Q: How can a small protein grip a site where aromatic and aliphatic side chains lie along exposed strands, bordered by charged loops?

A: It has to satisfy backbone hydrogen bonds, cover the oily surface and accommodate the charges together. That is the problem posed by the S4 RNA-binding domain of Enterococcus faecalis tyrosine--tRNA ligase 1. All structures and binding effects here are computed predictions, not measurements.

Q: The target sequence is: KNIVDWLVDTEIEPSKRQAREDVSGGAISINGDRVTDLDFAVDPTQHFDGKFVVVRKGKKNYFLAKV

The starting 85-residue minibinder is: SIVLELEDPQAFLSKEDLKNVERLRFKFRFKNPEKYINEMPELSEEIKEVFLKYFPNFSFESMELEKSSDGKEYYLTIDFKKKPQ

Predicted starting complex, target first:
Amino acid sequence: KNIVDWLVDTEIEPSKRQAREDVSGGAISINGDRVTDLDFAVDPTQHFDGKFVVVRKGKKNYFLAKV
Amino acid sequence: SIVLELEDPQAFLSKEDLKNVERLRFKFRFKNPEKYINEMPELSEEIKEVFLKYFPNFSFESMELEKSSDGKEYYLTIDFKKKPQ
Repeated sequence: KNIVDWLVDTEIEPSKRQAREDVSGGAISINGDRVTDLDFAVDPTQHFDGKFVVVRKGKKNYFLAKV
Repeated sequence: SIVLELEDPQAFLSKEDLKNVERLRFKFRFKNPEKYINEMPELSEEIKEVFLKYFPNFSFESMELEKSSDGKEYYLTIDFKKKPQ
């Protein structure tokens, strides 16, 4: 699933518009890696036994998503 | 998906920063507590078990699942203590 859809489905972002803005603006990190590609596919299998994804939004907002 | 927001981001420090840490505290707030209230204890245990694998120099110390005083928020606090040499 691409990052924009995933961020909305998890409710980390309130809308696709906001998600695209935050991703392209460099505010989103997935498991410690900043992601700016709007077509990035979230792959949960490489961290936390494939059970969790850690998202940073902005400077200090961290989320743990159960997969 | 069940999502928790981390109240204290220090827990995701680099391995270098962790060398001098005697205790790790993770405090999470559940984003949709009403939706997942029955799953919270099992998820809490799963977080503990997975995190022990990712912080091997630390042992489990305590875990508390709490409802806020106004009853609207649920928090999971997990404490780990650095293993003795």

Each design changes the incumbent, the best binder so far. Binder Ser1 hydrogen-bonds to target Lys66's backbone, and Val3 rests on target Thr10, Phe63 and Ala65. Would you expect Ser1→Gln with Val3→Tyr to loosen the hold?

A: Yes, the predicted hold loosens. No reliable pose emerges, though tyrosine may be too bulky for valine's place.

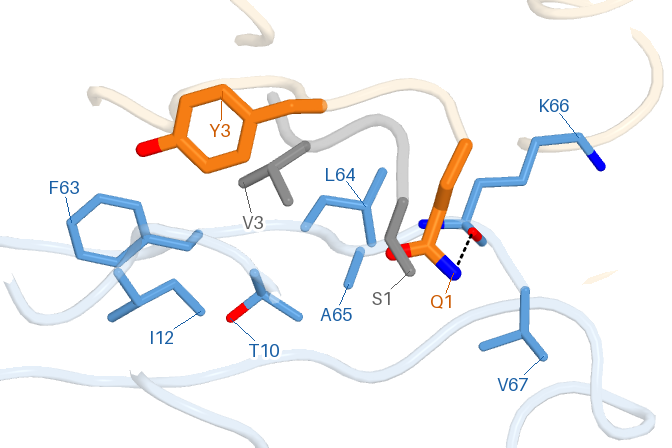
Ser1→Gln and Val3→Tyr near target Thr10, Phe63, Ala65 and Lys66, with old side chains gray, new ones orange and target residues blue. Only one of the repeated predictions is pictured each time, with dashes for its possible hydrogen bonds; the text counts only contacts that most of the models share.

Q: Binder Glu46 touches target Phe52 and forms salt bridges with Lys51 and Lys66. Binder Tyr54 touches target Phe48 and hydrogen-bonds to the backbone there and at Asp49. Does Glu46→Gln with Tyr54→Phe favour or disfavour binding?

A: It disfavours predicted binding. The geometry is uncertain, but losing the charge, the hydroxyl or both could cost polar contacts.

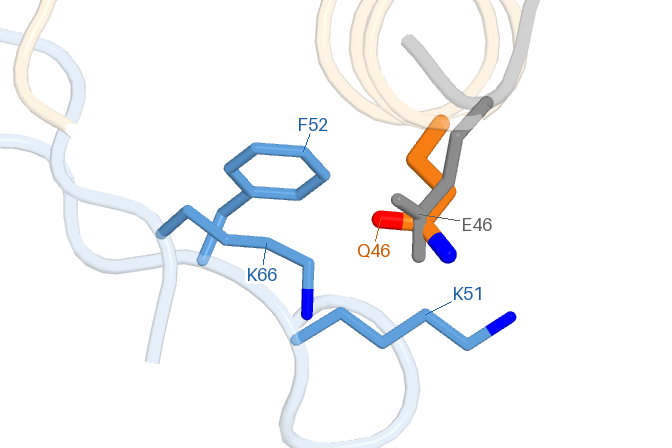
Glu46→Gln beside target Lys51, Phe52 and Lys66.

Q: Binder Glu5 lies against target Phe63, and Leu43 against target Phe52 and Lys66. Pick the word for binding with Glu5→Asn and Leu43→Val: stronger or weaker?

A: Weaker, as modelled. Both side chains shorten, but without a trustworthy pose the cause stays open.

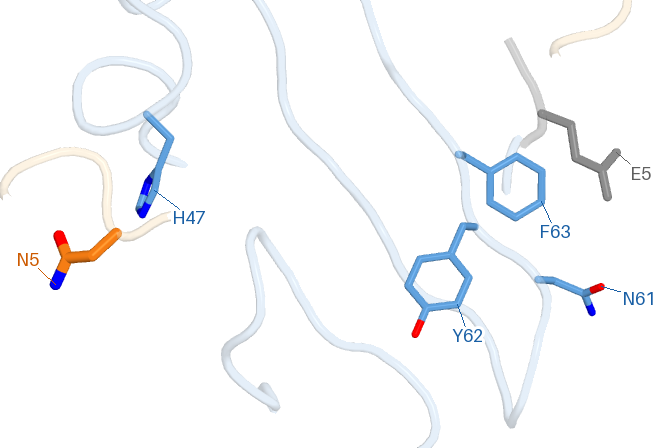
Glu5→Asn, laid onto the incumbent's pose, near target Tyr62 and Phe63.

Q: Binder Phe51, in the helix, touches target Leu64. Does Phe51→Leu, together with Val3→Tyr beside target Phe63, gain or lose affinity?

A: It loses predicted affinity and has no dependable pose. Both designs containing Tyr3 suffer, although neither isolates it.

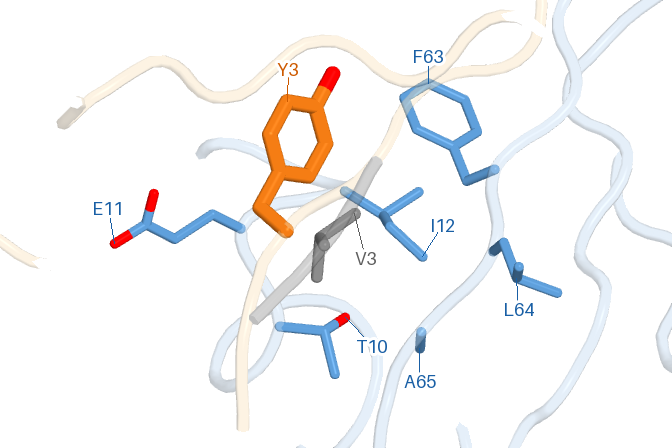
Val3→Tyr near target Thr10, Phe63 and Ala65.

Q: In the binder's loops, Leu13 has no steady target contact, while Asn32 hydrogen-bonds to target Glu11. Imagine only Leu13→Glu and Asn32→Arg. How would affinity compare?

A: Predicted affinity is higher, and this becomes the incumbent. Glu13 meets target Tyr62, and Arg32 forms a salt bridge with target Glu11. A long, positive side chain plausibly suits that acid, but either change could contribute.

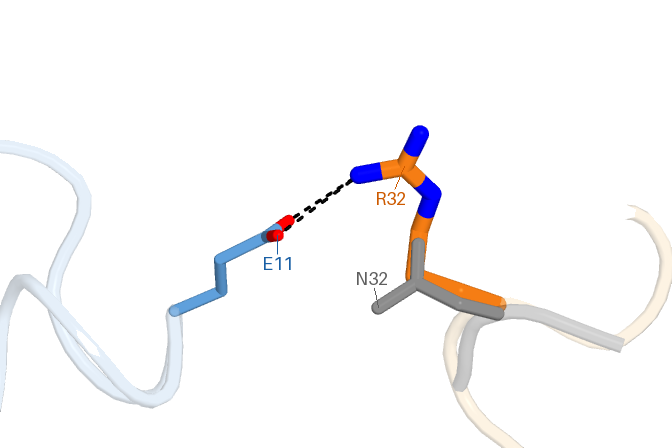
Asn32→Arg beside target Glu11.

Q: Binder Leu6, in the first strand, meets target Tyr62 through both side chain and backbone hydrogen bonding. Would Leu6→Ser, with Glu46→Lys at the salt bridges, loosen the hold?

A: Yes, the modelled hold loosens greatly. There is no credible pose, but serine offers little nonpolar surface, and Lys46 would probably repel target Lys51 and Lys66.

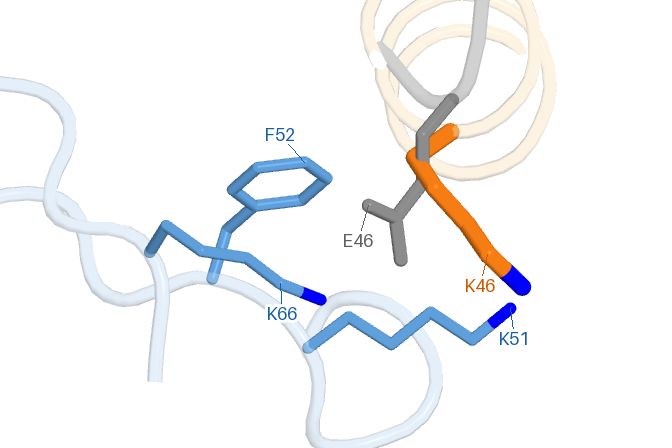
Glu46→Lys, laid onto the incumbent's pose, near target Lys51, Phe52 and Lys66.

Q: Comment on Tyr54→Ile alone, where the binder's helix hydrogen-bonds to the backbone of target Phe48 and Asp49. Does it favour or disfavour binding?

A: It strongly disfavours computed binding. Ile54 still touches target Phe48, but the hydrogen bonds vanish. Binder Glu46 and Phe51 lose packing against target Lys51 and Phe48 respectively, though Pro9 reaches target Lys60. Tyrosine's reach and hydroxyl probably help seat the helix.

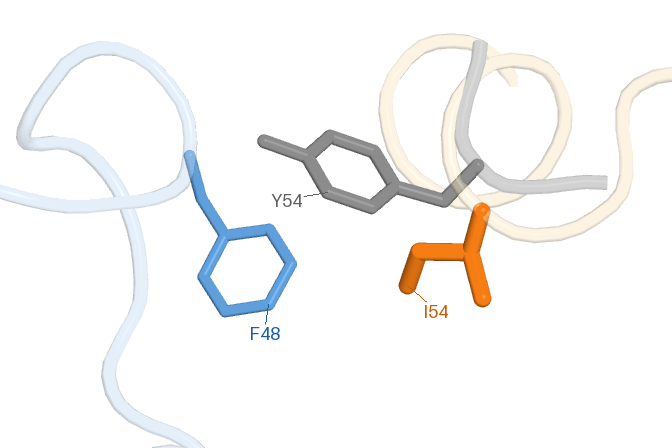
Tyr54→Ile beside target Phe48, with the old binder laid onto the new pose.

Q: Binder Glu46 still pairs with the target's lysines, and Phe51 touches target Phe48 and Leu64. With Glu46→Asp and Phe51→Leu, is binding stronger or weaker?

A: Much weaker in the prediction, with no settled pose. Aspartate keeps the charge but may not reach the lysines, and leucine may underfill the ring's space.

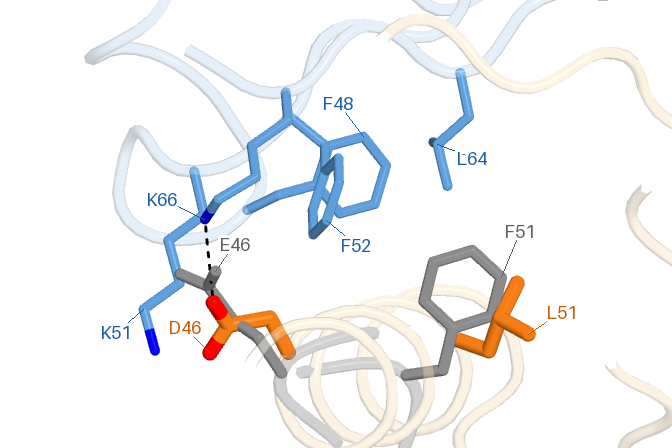
Glu46→Asp and Phe51→Leu near target Phe48, Lys51, Leu64 and Lys66.

Q: Binder Leu6 rests on target Tyr62, while loop residue Asn20 has no steady target partner. Does Leu6→Phe with Asn20→Lys gain or lose affinity?

A: It gains predicted affinity, and both changes carry forward. Phe6 keeps the backbone hydrogen bond and spreads across target Val54, Tyr62, Phe63 and Leu64. That broader coverage is the likelier cause, since Lys20 makes no lasting contact, but the pair is not separated.

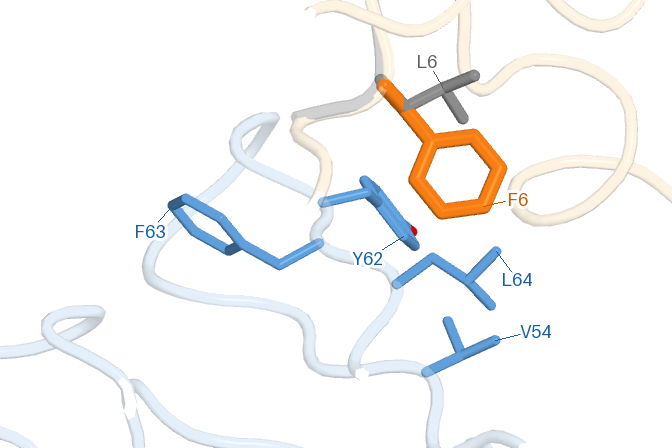
Leu6→Phe among target Val54, Tyr62, Phe63 and Leu64.

Q: Binder loop residue Phe12 contacts target Phe48, Val54 and Tyr62. Imagine a version differing only by Phe12→Met. How would affinity compare?

A: Computed affinity is lower. Met12 keeps target Val54 and Tyr62 but misses Phe48. Binder Phe6 also loses target Val54, and binder Lys31 loses target Phe63. A flexible chain may fill this patch less well than a ring.

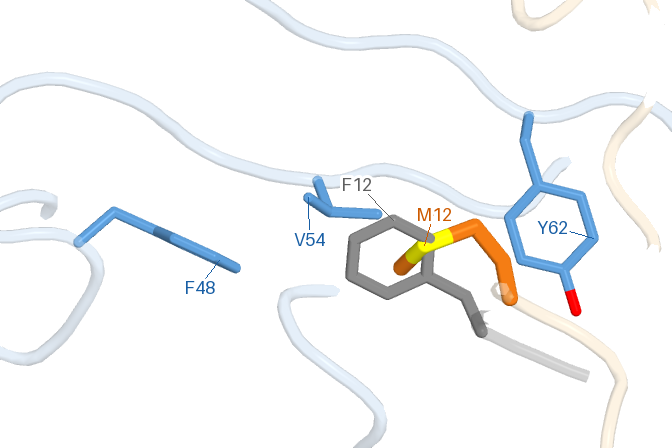
Phe12→Met near target Phe48, Val54 and Tyr62.

Q: Would Phe12→Met loosen the hold when joined by Leu43→Val, where the binder's helix meets target Phe52 and Lys66?

A: No, the predicted hold is about unchanged, and the incumbent stays. Met12 again misses target Phe48, and Val43 only grazes target Lys66. Valine seems to offset methionine's cost, though the contacts do not show how.

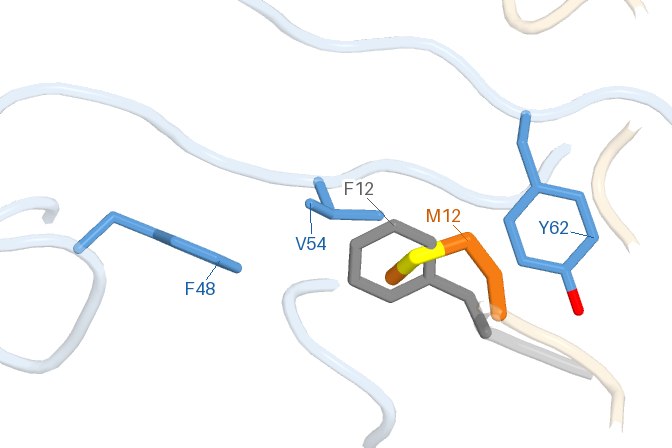
Phe12→Met in the design with Val43, near target Phe48, Val54 and Tyr62.

Q: Binder loop residue Lys19 lacks a steady target contact. Does Lys19→Gly with the same Phe12→Met favour or disfavour binding?

A: It heavily disfavours modelled binding. Met12 touches only target Phe48, and Gly19 has no stable partner, although binder Glu46 gains packing against target Lys66. Glycine's flexibility might compound the loss of the ring in this combination.

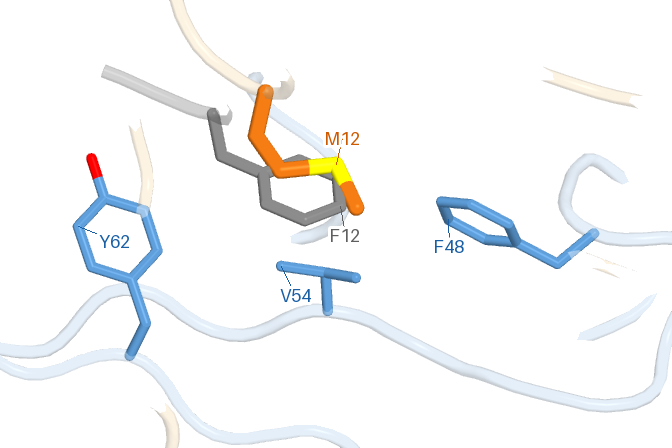
Phe12→Met in the design with Gly19, near target Phe48, Val54 and Tyr62.

Q: Binder Phe6 covers the patch around target Tyr62, a residue that binder Glu13 also touches. Stronger or weaker with Phe6→Arg and Glu13→Ser?

A: Far weaker, by prediction. The pose is unresolved, but placing a charge on that nonpolar patch is probably costly.

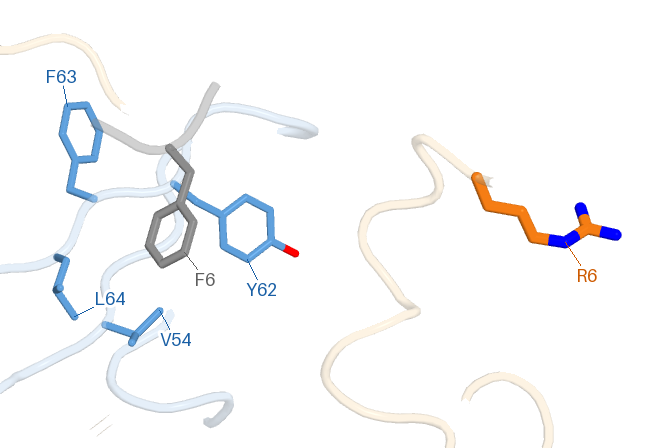
Phe6→Arg, laid onto the incumbent's pose, near target Val54, Tyr62, Phe63 and Leu64.

Q: Lys27, in the binder's second strand, makes no consistent target contact. Tell me whether Lys27→Asp gains or loses affinity.

A: It gains computed affinity and becomes the incumbent. Asp27 has no steady contact either. Binder Asp8 replaces Pro9 and Glu13 against target Tyr62, and Phe6 loses target Val54. These shifts do not explain the gain; a longer-range charge effect is one possibility.

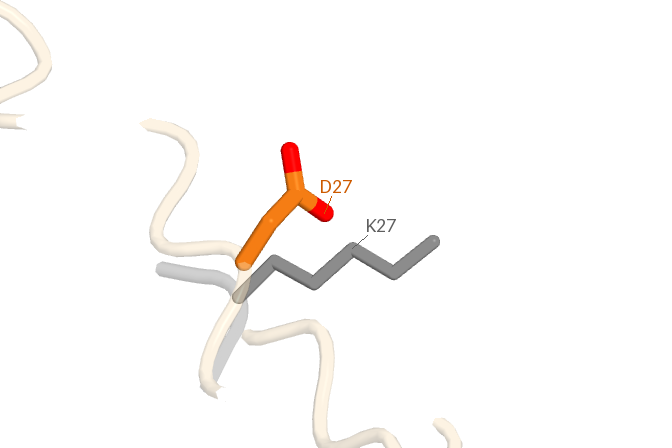
Lys27→Asp, with no target residue close enough to draw.

Q: Binder Phe6 now covers target Tyr62, Phe63 and Leu64, while Ser44 in the helix has no regular target partner. Imagine Phe6→Leu with Ser44→Ala. How would affinity compare?

A: Expected affinity is lower. Leu6 keeps the backbone bond but touches only target Tyr62, where binder Pro9 replaces Asp8. Ala44 adds no steady contact. This again suggests that the ring's breadth matters.

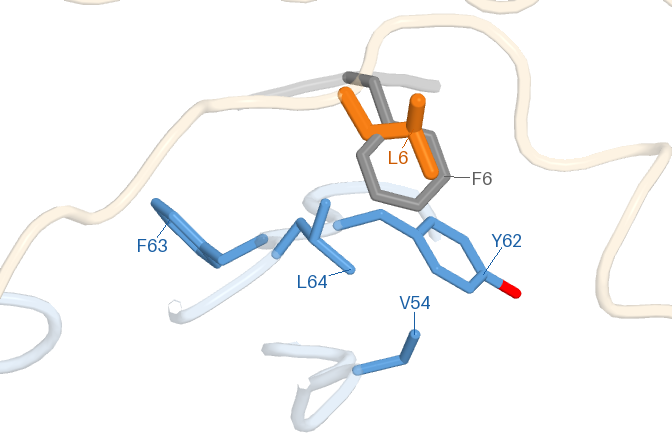
Phe6→Leu near target Val54, Tyr62, Phe63 and Leu64.

Q: Binder Lys19 still lacks a steady partner, and Leu43 lies against target Phe52 and Lys66. Would Lys19→Gly with Leu43→Val loosen the hold?

A: No, the predicted hold tightens, and both changes are kept. Gly19 makes no steady contact, and Val43 merely brushes target Phe52. Binder Lys31 gains contact with target Glu11 and Phe63, hydrogen-bonding to Glu11's backbone, while binder Phe12 loses target Tyr62. The benefit may come from a small repositioning. Both changes also occur in losing designs, so context seems to matter.

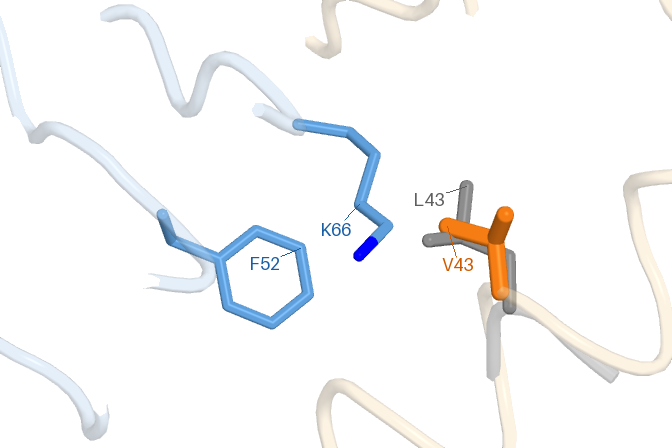
Leu43→Val near target Phe52 and Lys66.

Q: Which design is best overall?

A: This incumbent, predicted to bind far better than the start. It carries Leu6→Phe, Leu13→Glu, Lys19→Gly, Asn20→Lys, Lys27→Asp, Asn32→Arg and Leu43→Val, and its interface is modelled with confidence.

Its sequence is: SIVLEFEDPQAFESKEDLGKVERLRFDFRFKRPEKYINEMPEVSEEIKEVFLKYFPNFSFESMELEKSSDGKEYYLTIDFKKKPQ

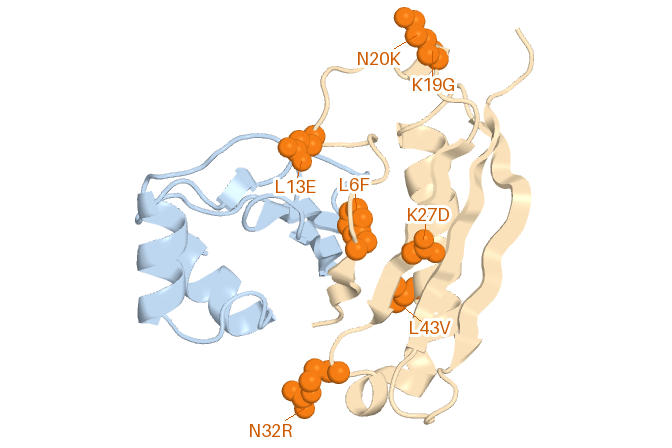
The final complex, with the target pale blue, the binder pale orange and side chains that differ from the start as orange spheres.

Q: What does this target want from a binder?

A: The predictions favour backbone pairing of binder Ile2, Leu4 and Phe6 with target Lys66, Leu64 and Tyr62, with a compact Val3 alongside. They favour aromatic rings over the nonpolar face: Phe6 on target Tyr62, Phe63 and Leu64, Phe12 on target Phe48 and Val54, and Phe51 on target Phe48 and Leu64. Binder Tyr54 is preferred beside target Phe48, although its hydrogen bonds are absent from the final model.

At the rim, they favour complementary charges on long side chains: Glu46 for target Lys51 and Lys66, and Arg32 for target Glu11. Away from the contacts, aspartate is preferred to lysine at binder position 27.

They argue against isoleucine at binder position 54 and methionine alone at 12. Less certainly, because the evidence comes from paired changes, they also discourage a bulky residue at 3, a small polar or charged one at 6, leucine at 51, and neutralising, reversing or shortening the acid at 46.